Fitting an antibody Fv to an HPr domain

The binder covers a surface built from helices and a C-terminal loop, where hydrophobic side chains lie among charged ones. This surface belongs to an HPr domain-containing protein from Spirochaetota. All structures and effects on binding here are computed from a model's view of the interface, and none is measured.

Target: MVHANVEVRNFAGIHVRPSGLIIQAAGGYPGKISVEGKGMVTDLTNVMGLIAMGLYQGDHVRISVDGPGEDEMLSTLTDLFGKNFDFPPRGE

Starting Fv: VH: QVQLQQSGPRLVRPSQTLSLTCAISGDSINNEFISWSWIRQSPSRGLEWLGRTLYLVRWFNYYAVSVKSRITVNPDTSRNQFTLQLNSVTPEDTALYYCARSPEPYFPFEQFDYWGQGTLVTVSS VL: QSALTQPASVSGSPGQSITISCTGTSSDIGDDYFVSWYQQHPDKAPKVLLYDDSKRSSGVSSRFSGSKSGNTASLTISGLQAEDQADYHCSSLLSNGVTVFGGGTKLTVL

Binder residues are marked HC (heavy chain) or LC (light chain), and unmarked residues are the target's. Numbering runs sequentially along each chain. Every candidate is made from the parent, the best design so far.

What happens with HC F60Y and LC D32A together? HC F60, in CDR-H2, rests against A25 and T76, while LC D32, in CDR-L1, only grazes M48.

Result: The pair is computed to be strongly unfavorable, and the starting design remains the parent. No reliable pose emerges. The added hydroxyl may fit poorly against the helices, but either substitution could be responsible.

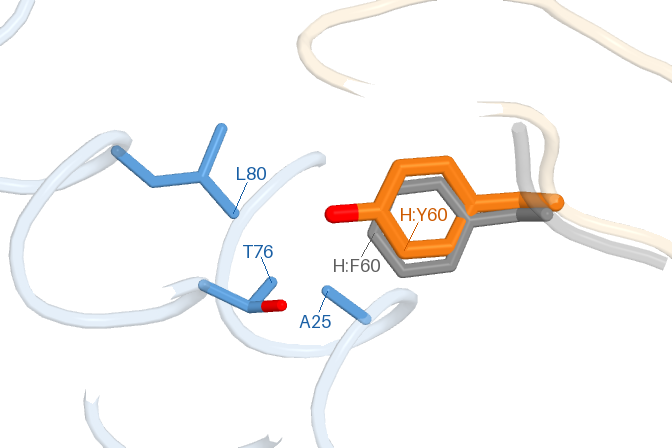
HC F60Y near A25, T76 and L80, with the old side chain in gray, the new one in orange and target residues in blue. Dashes in these pictures mark polar contacts in a single prediction; the text goes by what most predictions agree on, which may be fewer bonds.

What does HC E104N do? This CDR-H3 glutamate forms salt bridges with R17 and R90.

Result: Asparagine is computed to be unfavorable and is dropped. Its contacts are uncertain, but a neutral amide cannot balance the charge of the arginines, which may explain the loss.

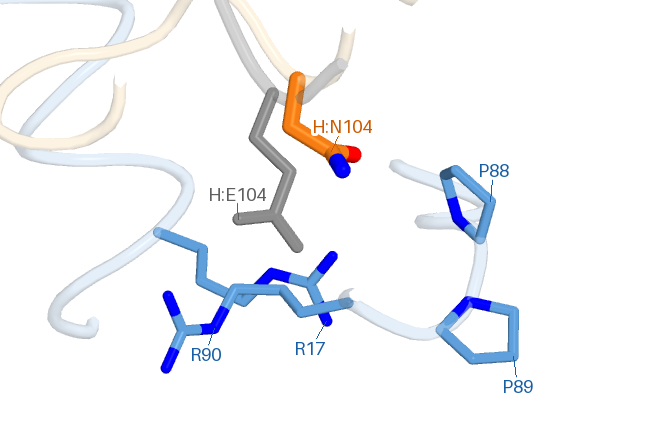
HC E104N with target residues R17, P88, P89 and R90.

How does HC Y106F fare? The CDR-H3 tyrosine lies against R17, L21 and F87, and hydrogen-bonds to R17.

Result: The change is computed to be roughly neutral, so the parent stays. Phenylalanine keeps the packing without the hydrogen bond, and HC V57 gains contact with K83. The ring seems to matter more than its hydroxyl.

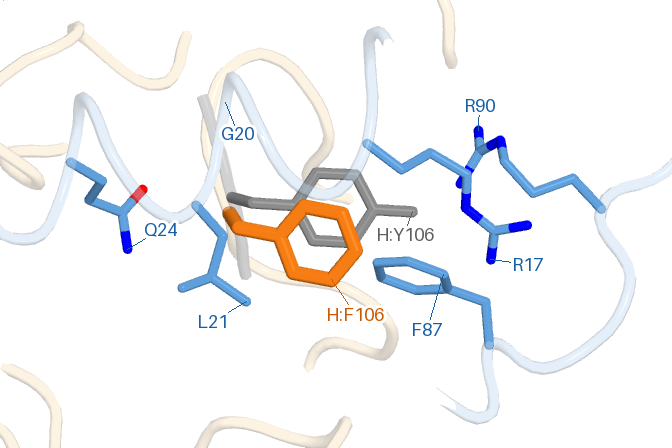
HC Y106F among target residues including R17, L21 and F87.

What follows from HC R58S/F107S? HC R58, in CDR-H2, hydrogen-bonds to T76. HC F107, in CDR-H3, touches V47 and makes a backbone hydrogen bond to Q24.

Result: This candidate is computed to be strongly unfavorable and is set aside. The Fv cannot be placed with confidence. Serine could keep a backbone bond but is probably too short to replace either side chain, and the two effects cannot be separated here.

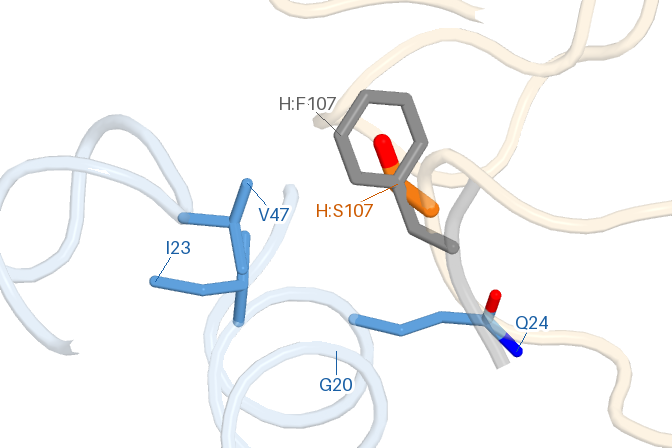
HC F107S beside the target's G20, I23, Q24 and V47.

What about HC F33Y with LC D32Y? HC F33, in CDR-H1, sits against the loop residues D86, F87 and P88, and LC D32 just brushes M48.

Result: Computed to be favorable, this candidate becomes the parent. HC Y33 keeps the loop contacts and adds a hydrogen bond to the backbone of D86, while LC Y32 reaches V47. Anchoring the loop and covering a hydrophobic side chain could both help, so neither substitution takes sole credit.

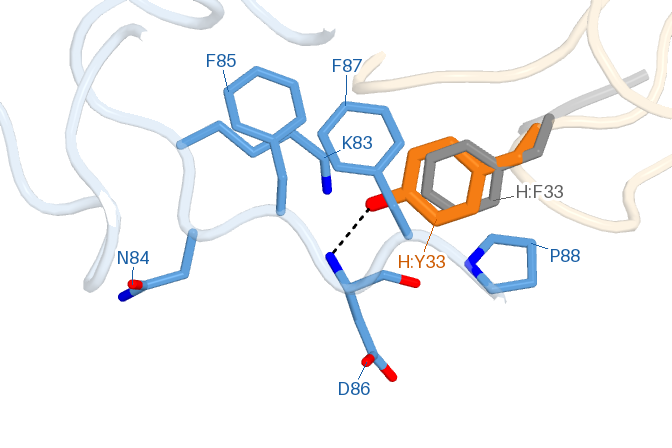
HC F33Y with the target stretch from K83 to P88.

What does HC R58S do alone? In this parent, the arginine hydrogen-bonds to S75, leans on T76 and forms a salt bridge with D79.

Result: The substitution is computed to be unfavorable, and arginine stays. Serine makes no lasting contact with the target, presumably because it lacks the length and positive charge to engage this helix.

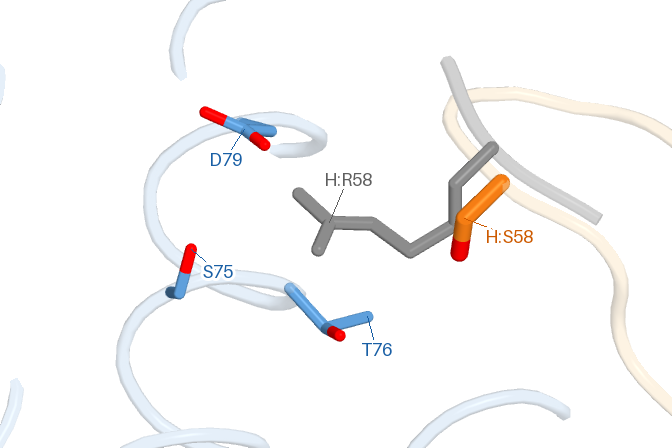
HC R58S next to the target's S75, T76 and D79.

And HC R58P? It replaces the same arginine, with its contacts to S75, T76 and D79.

Result: Proline is also computed to be unfavorable and is not kept. It has no stable partner on the target, and elsewhere HC V57 loses D79 and LC Y32 loses V47. Proline may distort the loop, though the missing arginine contacts could explain both replacements.

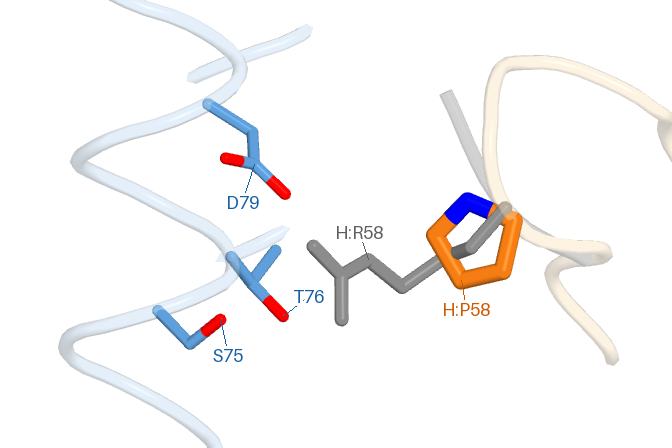
HC R58P with target residues S75, T76 and D79.

What is the effect of HC V57I? This CDR-H2 valine nestles against D79, L80 and K83.

Result: Isoleucine is computed to be favorable and joins the parent. It touches the same residues, so the contacts alone do not explain the gain. Its extra carbon may fill the space beside L80 more closely.

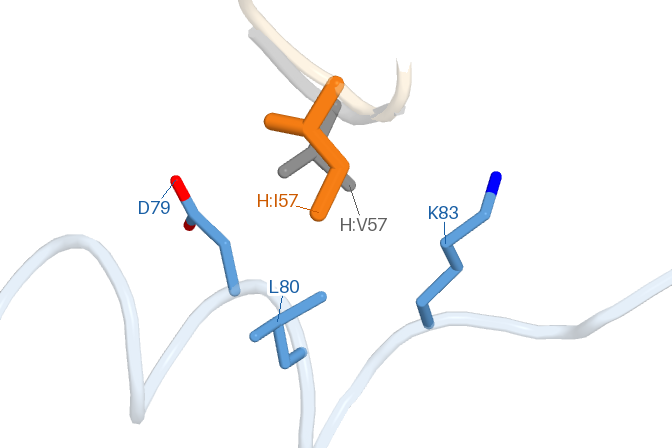
HC V57I beside the target's D79, L80 and K83.

How does HC M33 compare, in the candidate HC Y33M? The parent's tyrosine covers D86, F87 and P88 and bonds to the D86 backbone.

Result: The change is computed to be strongly unfavorable, so tyrosine remains. Methionine still meets F87 and P88 but loses D86 entirely, although HC L56 picks up F85. A flexible chain with no hydroxyl is probably a poor substitute for a flat ring along this loop.

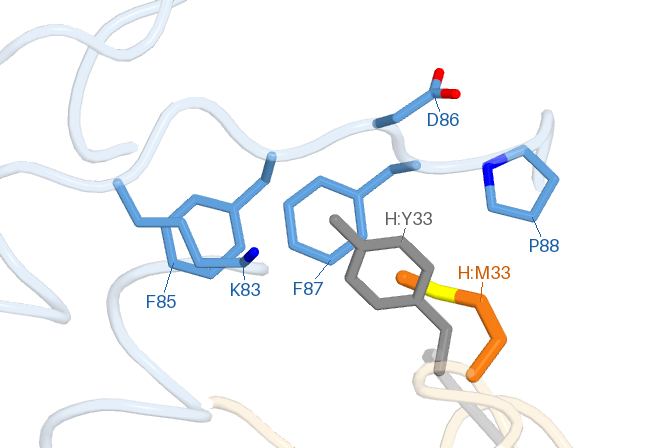
HC Y33M near target residues including D86, F87 and P88.

What comes of HC E104G? In the current parent, the glutamate forms a salt bridge with R90.

Result: Glycine is computed to be unfavorable and is discarded. The position no longer holds the target, and HC F107 loses G20, while HC F60 gains A25 and HC Y62 bonds to the Q24 backbone. As with asparagine, the lost negative charge is the likely cause.

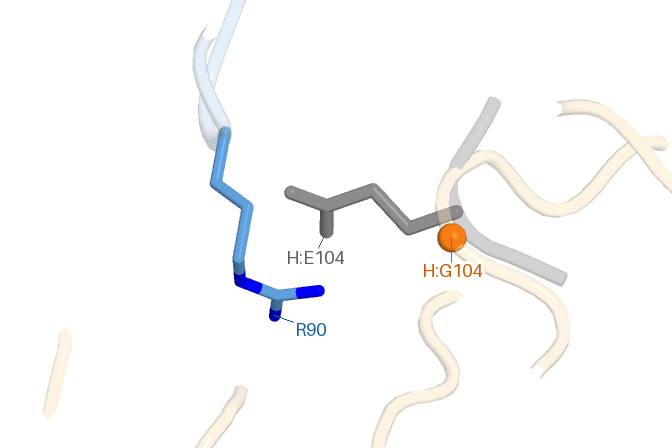
HC E104G with the target's R90.

What does LC Y32G change? This tyrosine now rests on M48.

Result: The candidate is computed to be unfavorable, leaving the parent as it is. Glycine makes no consistent contact, which suggests that a large side chain is useful over the hydrophobic V47 and M48 patch.

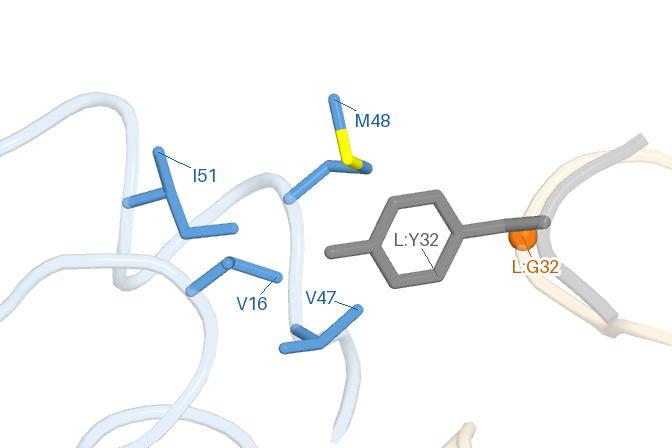
LC Y32G near the target's V16, V47, M48 and I51.

How does HC Y33N/R58Q turn out? HC Y33 lies along D86, F87 and P88 with its bond to the D86 backbone. HC R58 now hydrogen-bonds to T76 and pairs its charge with D79.

Result: Together the substitutions are computed to be strongly unfavorable, and neither is kept. The complex has no dependable pose. Losing a ring and a salt bridge plausibly weakens both sites, in unknown proportions.

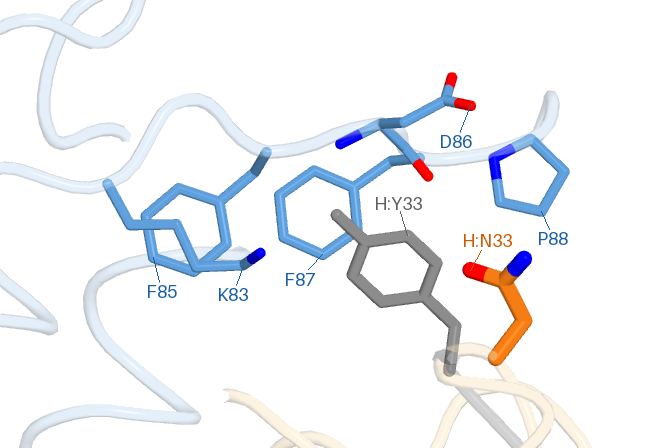
HC Y33N with target residues K83, F85, D86, F87 and P88.

What happens with HC F107T/F109W in CDR-H3? HC F107 contacts G20, Q24 and V47, with a backbone bond to Q24, and HC F109 lies against V16 and R90.

Result: This pair is computed to be strongly unfavorable, and the parent stands. The binding geometry is unresolved. Threonine may leave a gap, or tryptophan may crowd its neighbors. Both candidates lacking HC F107 fare badly, but each carries another substitution.

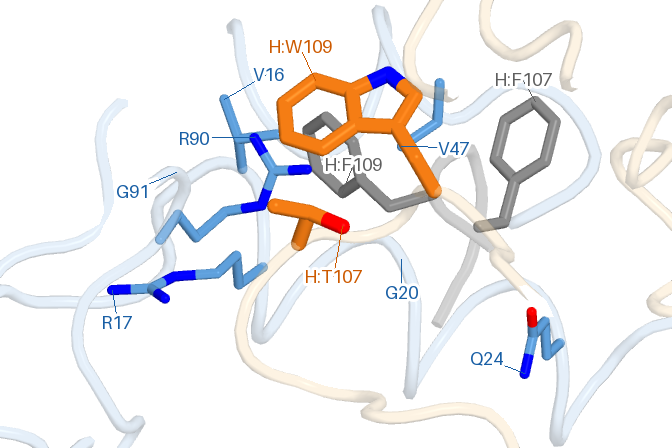
HC F107T/F109W laid onto the parent's pose, near target residues including V16, G20, Q24, V47 and R90.

What does HC L56I do? This CDR-H2 leucine touches L21, L80 and K83.

Result: The substitution is computed to be favorable and is carried forward. Isoleucine keeps L21 and K83 but not L80, while HC Y33 gains F85 and HC F107 loses G20. These trades give no clear explanation, though branching nearer the backbone may help the neighboring loops settle.

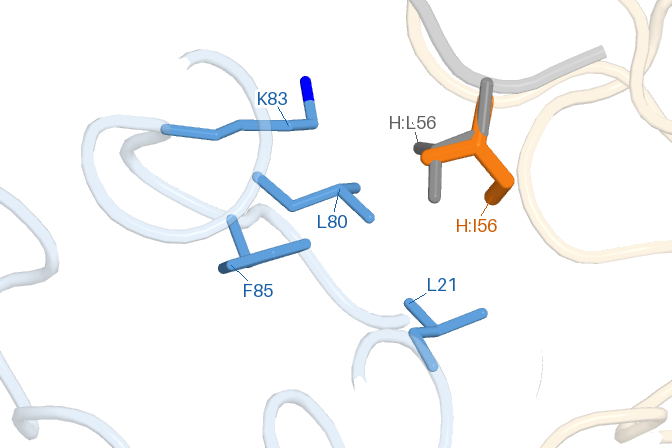
HC L56I among the target's L21, L80, K83 and F85.

How does HC Y33P fare? The tyrosine now spans F85, D86, F87 and P88, still bonded to the D86 backbone.

Result: Proline is computed to be strongly unfavorable, and tyrosine is retained. Like methionine, it keeps only F87 and P88, again suggesting that this site needs the reach of an aromatic ring.

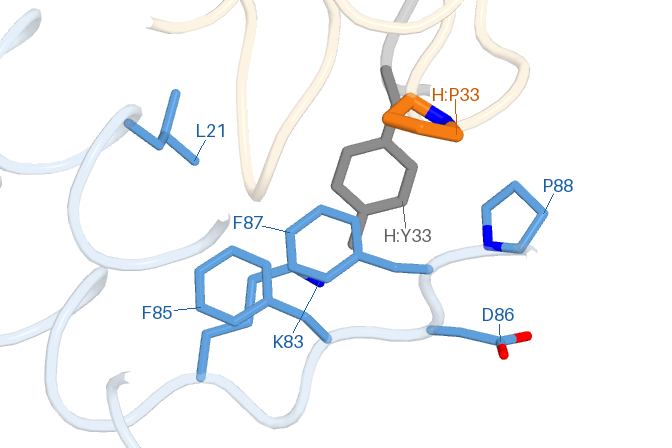
HC Y33P beside target residues including F85, D86, F87 and P88.

The best design carries HC F33Y/L56I/V57I and LC D32Y. It is computed to be far more favorable than the start, with moderate confidence in the predicted interface.

Final Fv: VH: QVQLQQSGPRLVRPSQTLSLTCAISGDSINNEYISWSWIRQSPSRGLEWLGRTLYIIRWFNYYAVSVKSRITVNPDTSRNQFTLQLNSVTPEDTALYYCARSPEPYFPFEQFDYWGQGTLVTVSS VL: QSALTQPASVSGSPGQSITISCTGTSSDIGDYYFVSWYQQHPDKAPKVLLYDDSKRSSGVSSRFSGSKSGNTASLTISGLQAEDQADYHCSSLLSNGVTVFGGGTKLTVL

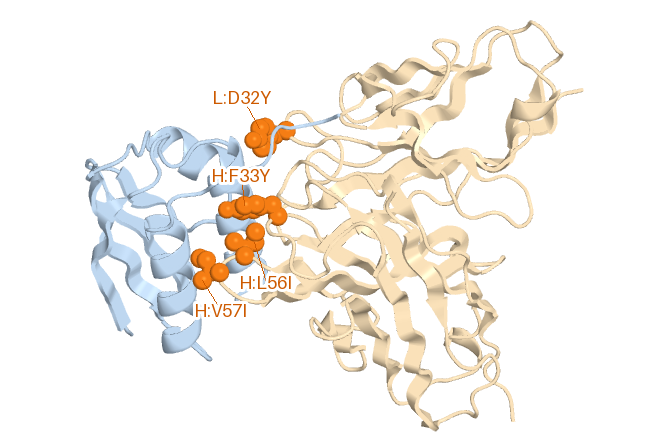
The whole final complex, with the target in pale blue, the binder in pale orange and side chains that differ from the start as orange spheres.

Against this target, the predictions favor an aromatic ring at HC 33 along the F85 to P88 loop, where tyrosine can also bond to the backbone. They favor isoleucine at HC 56 and HC 57 over the L21, L80 and K83 surface, and tyrosine over glycine at LC 32 beside M48. Opposite charges appear important, with HC R58 facing D79 and HC E104 facing R90. HC 106 accepts tyrosine or phenylalanine. The phenylalanines at HC 60, HC 107 and HC 109 seem worth keeping, though that evidence comes only from paired substitutions. The changes predicted to be worth avoiding are removing the ring at HC 33 and replacing either of those charged residues with a short, neutral one.